# Recognition of a DUF59 domain by a helical minibinder

The surface that this 93-residue minibinder covered on its target, a DUF59 domain-containing protein, was made largely of loops, with a few helical residues alongside. It presented prolines, methionines and aromatic rings, interspersed with charged side chains and exposed backbone groups. All structures and effects on binding described here came from computation, not measurement.

Target sequence: MTRESVLETLRDCYDPEIPVNVVDLGLVHDVRVTAGRVRVLMTLTSRFCPMAEHMANEVRERLVALDGVAGAEVELVWDPPWTPARMTDAGRRELGMK

Starting binder: MTLLERIRADLRSFPPPAQRRIERYLRRVERLRRAGRDEEADELYFLAAHYNRAAVREREGRARRTPEGRRLLRAARRSLREYEREFDRLLAQ

In silico complex, binder last:
């Protein structure tokens, strides 16, 4: 289990409110893989998102399903706040933004 | 689908007063972009999108009639209140 394979899995995880994957939205702050345990530190596009818990659970479930993963944790943090400037160019293109 | 198209698709199911409110915010986004204030425009744009989605989630929560639906309804209503406060803050600047 590598950090890269975790990131690839995260590119298949989509924000339930903004239809872009969490990596291209710039939501992922850190990924750590130690002895088969995965920890993801991430944020959301809004600290007031009504789907925050659902999203964190969905990400965790996808990570736990990976071969060689003994456990997965997803921590949501709100500091620093997300801004649209964190999006990749690909994410901006998906949304029709410059 | 662009973010604007997403907002307008969701918006069609809302009562007219709510539609007019979001359209006013979108016109403000356009004015900010014409003034070269792109960062502020993006912030307001995403706030409008988030508000719209929270309203959709409120309707979903009301419709489900389950414990999960009630939790969603409460979360969505809290979100709407917070987004309204954020609109007030941004539009006062």
């Amino acid at each position: 289990m590598t950090r890269e394979s975790v990131l690839e899995t995260l590119r298949d995880c989509y924000d339930p409110e903004i239809p872009v994957n969490v990596v291209d939205l710039g939501l992922v702050h850190d990924v750590r893989v130690t002895a088969g345990r995965v920890r993801v530190l991430m944020t959301l596009t809004s600290r007031f998102c009504p789907m925050a818990e659902h999203m964190a659970n969905e990400v965790r479930e996808r990570l736990v399903a990976l071969d060689g993963v003994a456990g997965a944790e997803v921590e949501l943090v709100w500091d620093p706040p997300w801004t649209p400037a964190r999006m990749t160019d690909a994410g901006r293109r998906e949304l029709g933004m410059k | 689908m662009t973010l604007l198209e997403r907002i307008r698709a969701d918006l069609r199911s809302f009562p007219p007063p709510a539609q007019r409110r979001i359209e006013r915010y979108l016109r403000r986004v356009e004015r900010l972009r014409r003034a070269g204030r792109d960062e502020e425009a993006d912030e307001l744009y995403f706030l409008a999108a988030h508000y719209n989605r929270a309203a959709v989630r409120e309707r979903e929560g009301r419709a489900r009639r389950t414990p999960e639906g009630r939790r969603l309804l409460r979360a969505a209503r809290r979100s709407l209140r917070e987004y309204e406060r954020e609109f007030d803050r941004l539009l006062a600047q």

In the starting model, the binder's third helix set F46 against a hydrophobic patch and brought R53 and R57 to the target's E17. Its fourth helix lay along the target loop from S46 to P50, and its N-terminus met the target's L95. Each step altered the running best, initially this design.

## Step 1: R53K + E82H

R53K + E82H was predicted to impair binding and was not kept. Binder R53 had formed a salt bridge with target E17; lysine still touched that glutamate but lost the bridge, despite its positive charge. Histidine at 82 rested on target F48 as glutamate had. Binder L3 also lost its backbone hydrogen bond to target L95. The missing polar bonds may explain the result, though neither change was tested alone.

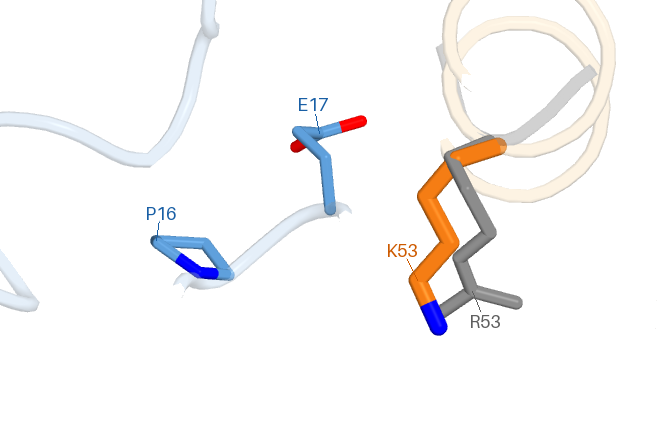
R53K beside target P16 and E17, with the old side chain gray, the new one orange and target residues blue. These views use one predicted model apiece and draw its polar contacts as dashes; only those that persist from model to model count as bonds in the text.

## Step 2: A49G + E82H

The predicted effect of A49G + E82H was negative, so the starting design stood. Glycine gave up a faint contact with target I18, while H82 stayed against target F48. Glycine may have loosened the third helix, but E82H could have contributed both here and in step 1.

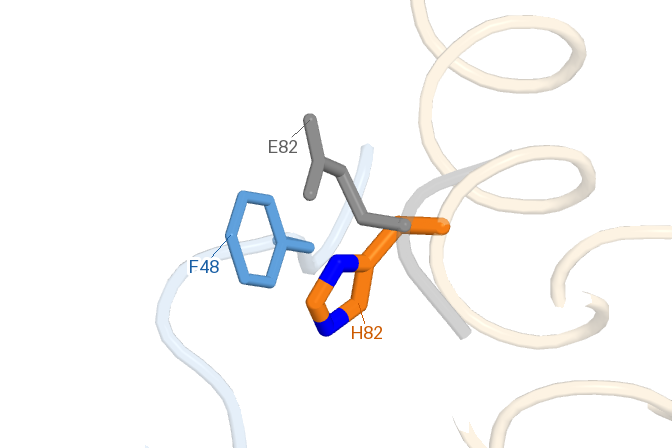
E82H beside target F48.

## Step 3: T2I

T2I left predicted binding about the same and was not adopted. Threonine had rested against target L95 and G96, whereas isoleucine only grazed these and E94. Close packing here apparently mattered little.

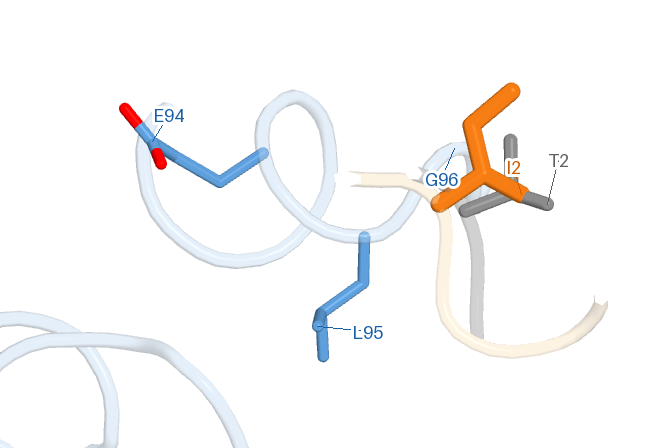
T2I near target E94, L95 and G96.

## Step 4: H50K

H50K was predicted to improve binding and gave a new running best. Histidine had hydrogen-bonded to target T45 and lain against T45 and S46. Lysine kept the T45 packing and bonded to that residue's backbone, plausibly because its flexible chain could bring a charged donor to the carbonyl. Elsewhere, binder L3 reached target I18, binder R6 bonded to the backbone of target E17, and binder R78 met target F48, although binder R57 and Y83 lost some packing.

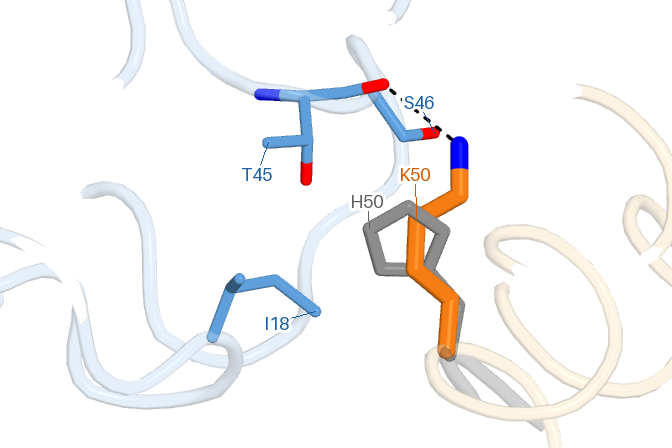
H50K with target I18, T45 and S46.

## Step 5: Y83A

The Y83A variant was expected to be a much weaker binder and was dropped. Alanine could not reach target S46, where the tyrosine had rested. Binder S79 also lost its hydrogen bond to target F48, and binder R6 left target P19, suggesting that the ring helped seat the binder as a whole.

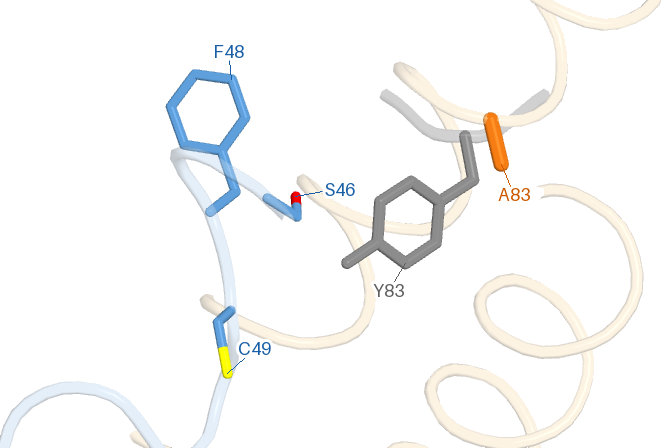
Y83A with target S46, F48 and C49.

## Step 6: K50Y

K50Y had a strongly negative predicted effect, and lysine stayed. Tyrosine preserved the bond to the backbone of target T45 and added packing against target I18 and S46. However, target E17 lost its salt bridge with binder R53 and its hydrogen bond with binder R6. Accommodating the large ring probably cost more than its packing repaid.

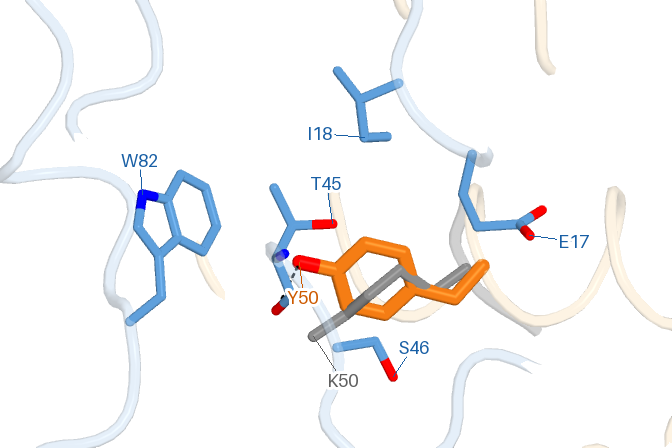
K50Y among target E17, I18, T45, S46 and W82.

## Step 7: S79F

S79F was predicted to impair binding severely and was discarded. Serine's hydrogen bond to the backbone of target F48 gave way to ring contacts with target C49 and P50. The bonds from binder R6 and R53 to target E17 again disappeared, as though the bulky group had shifted the binder.

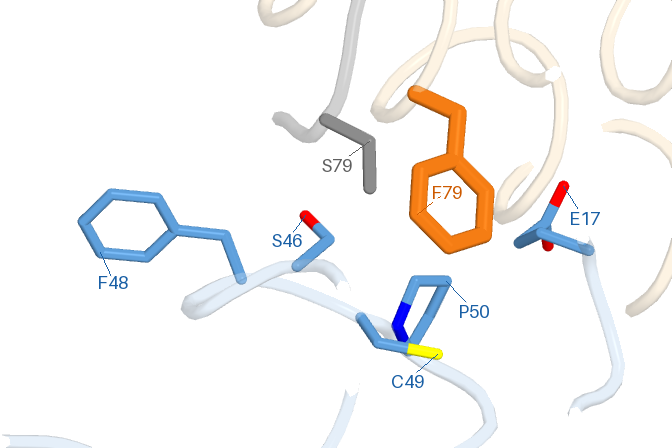
S79F with target E17, S46, F48, C49 and P50.

## Step 8: A76G + E82K

With A76G + E82K, the design was expected to bind far more weakly, and the running best stood. Binder A76 had grazed target P50 and binder E82 had lain against target F48. The variant could not be placed reliably on the target, so contacts could not explain the loss or assign it to either change.

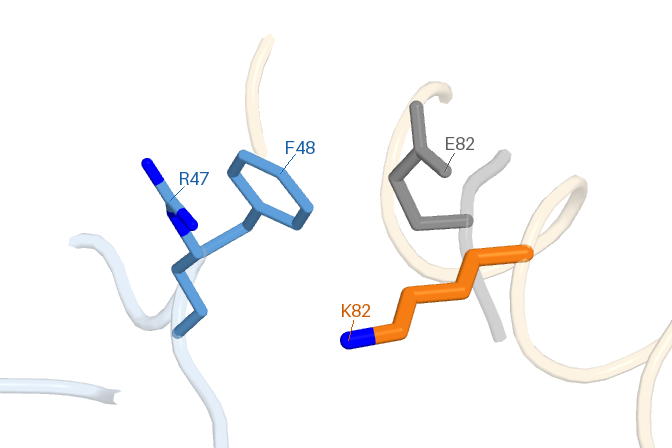
E82K near target R47 and F48.

## Step 9: R6I + D38T

The predicted effect of R6I + D38T was neutral, and neither change was retained. Isoleucine kept arginine's contact with target P19 but could not hydrogen-bond to target E17. Threonine gave up aspartate's salt bridge with target K98. Both polar links seemed dispensable, although new packing of binder E43 against target P84 may have compensated.

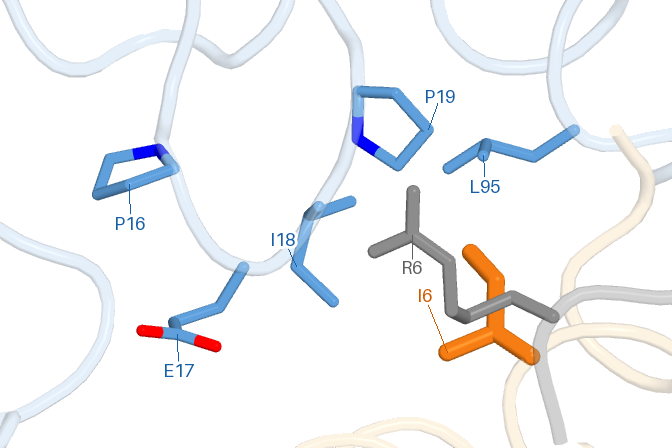
R6I with target P16, E17, I18, P19 and L95.

## Step 10: D38G

D38G made no appreciable difference to predicted binding and was not carried forward. The salt bridge to target K98 vanished with no other contact altered, a cleaner sign that this ion pair contributed little.

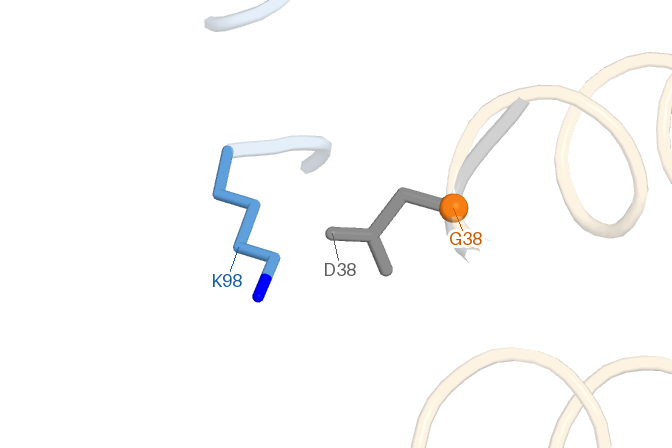
D38G beside target K98.

## Step 11: L47N + S79A

L47N + S79A was expected to give a stronger binder, which became the running best. Alanine traded serine's backbone hydrogen bond for packing against target F48 and P50, where a methyl group plausibly fitted better than the ring of step 7. Neither leucine nor asparagine at 47 touched the target consistently, but an indirect contribution from L47N could not be excluded.

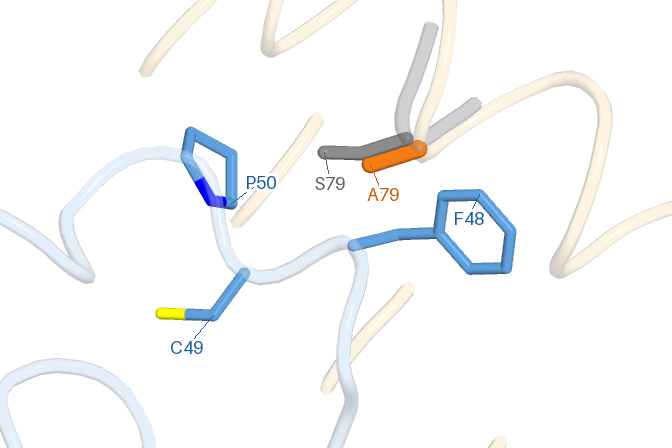
S79A with target F48, C49 and P50.

## Step 12: A76Y

A76Y was predicted to weaken binding greatly and was set aside. Tyrosine pressed against target P50, which alanine had only brushed. Meanwhile binder L3, R6 and K50 lost contacts with target I18, E17 and T45, respectively, suggesting too little room for the ring.

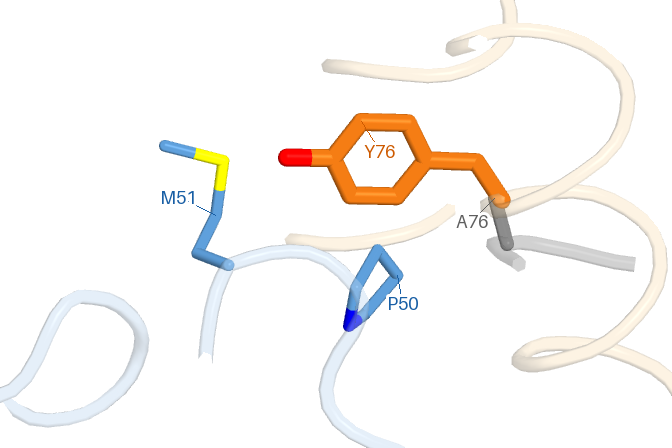
A76Y beside target P50 and M51.

## Step 13: A76F

For A76F the predicted effect was negative, though less so than for tyrosine, and alanine remained. The ring covered target P50 and M51. Target E17 gained contacts with binder K50 and Y83 but lost its salt bridges to binder R53 and R57. Bulk at 76 again appeared to disturb the neighboring helix's interactions.

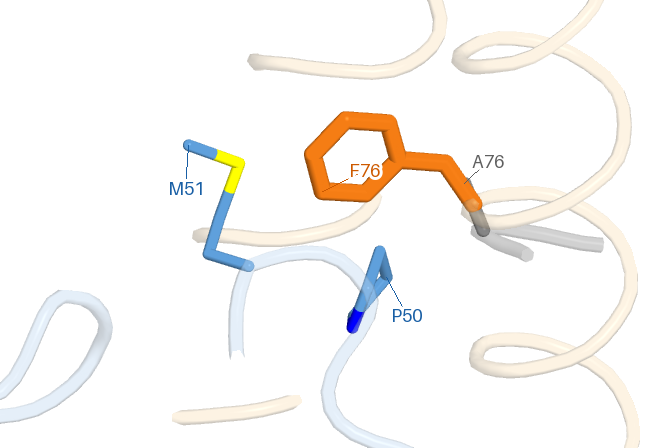
A76F beside target P50 and M51.

## Step 14: R53F

R53F was expected to yield a far weaker binder and was not kept. Phenylalanine still touched target E17 but offered no charge to pair with it, and binder R57 lost its hydrogen bond to the backbone of target P16. Covering a carboxylate with a nonpolar ring was probably costly.

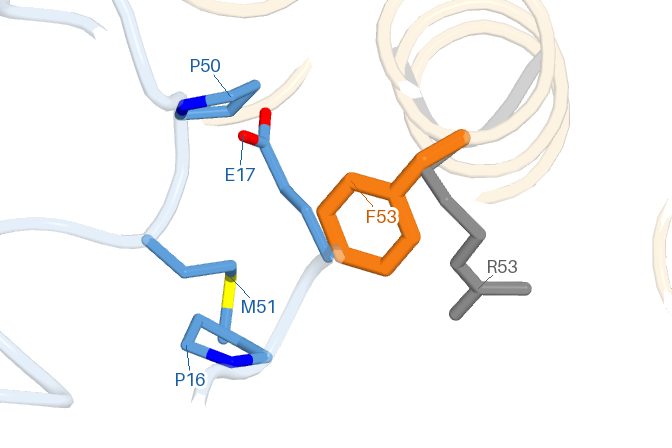
R53F with target P16, E17, P50 and M51.

## Step 15: T2F + F46I

T2F + F46I was predicted to impair binding, leaving the running best in place. Binder F46 had spanned target I18, W82, P84, M87, L95 and M97; the smaller isoleucine no longer reached M87 or L95. Binder residue 2 left target L95 and G96 and merely skimmed E94. Poorer filling of the hydrophobic patch was a plausible cause, though the changes were not separated.

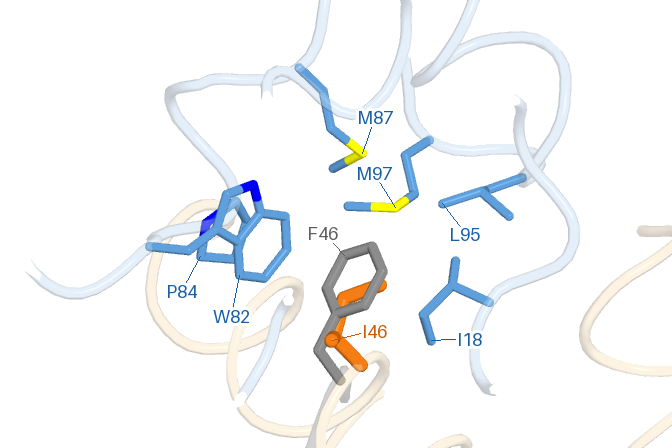
F46I among target I18, W82, P84, M87, L95 and M97.

## Step 16: D42S + A75V

The predicted effect of D42S + A75V was strongly negative, and the pair was dropped. Serine stayed against target P84 but lost aspartate's salt bridge to target R92. Valine touched target P50 as alanine had, although its branched side chain is bulkier and less suited to a helix. Either change could have been responsible.

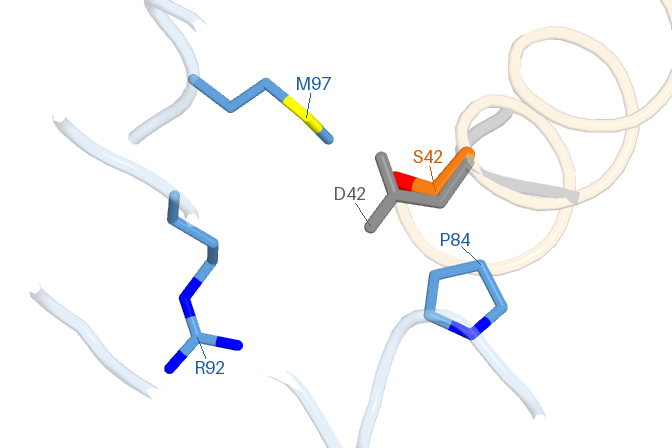
D42S with target P84, R92 and M97.

## What the target favored

The best design overall came from step 11. It carried L47N + H50K + S79A and was predicted to bind better than the start, with a confidently modelled interface.

Final binder: MTLLERIRADLRSFPPPAQRRIERYLRRVERLRRAGRDEEADELYFNAAKYNRAAVREREGRARRTPEGRRLLRAARRALREYEREFDRLLAQ

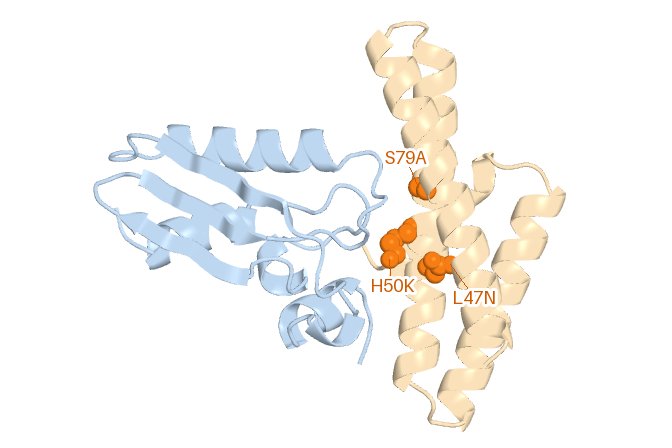
The final complex, with the target pale blue, the binder pale orange and the side chains changed from the start as orange spheres.

The predictions favored a third helix with an aromatic F46 on the hydrophobic patch, lysine at 50 to reach the backbone of target T45, and arginines at 53 and 57 to pair with target E17. An acidic residue at 42, facing target R92, also appeared useful, although the evidence for 42 and 46 came from paired changes. On the fourth helix they favored tyrosine at 83 against target S46, and small side chains at 76, 79 and perhaps 75, along target F48 to P50.

Binder positions 2, 6 and 38 tolerated some substitution. The predictions disfavored tyrosine at 50 and aromatic rings at 53, 76 or 79, which kept or added local packing while polar bonds to target E17 were lost.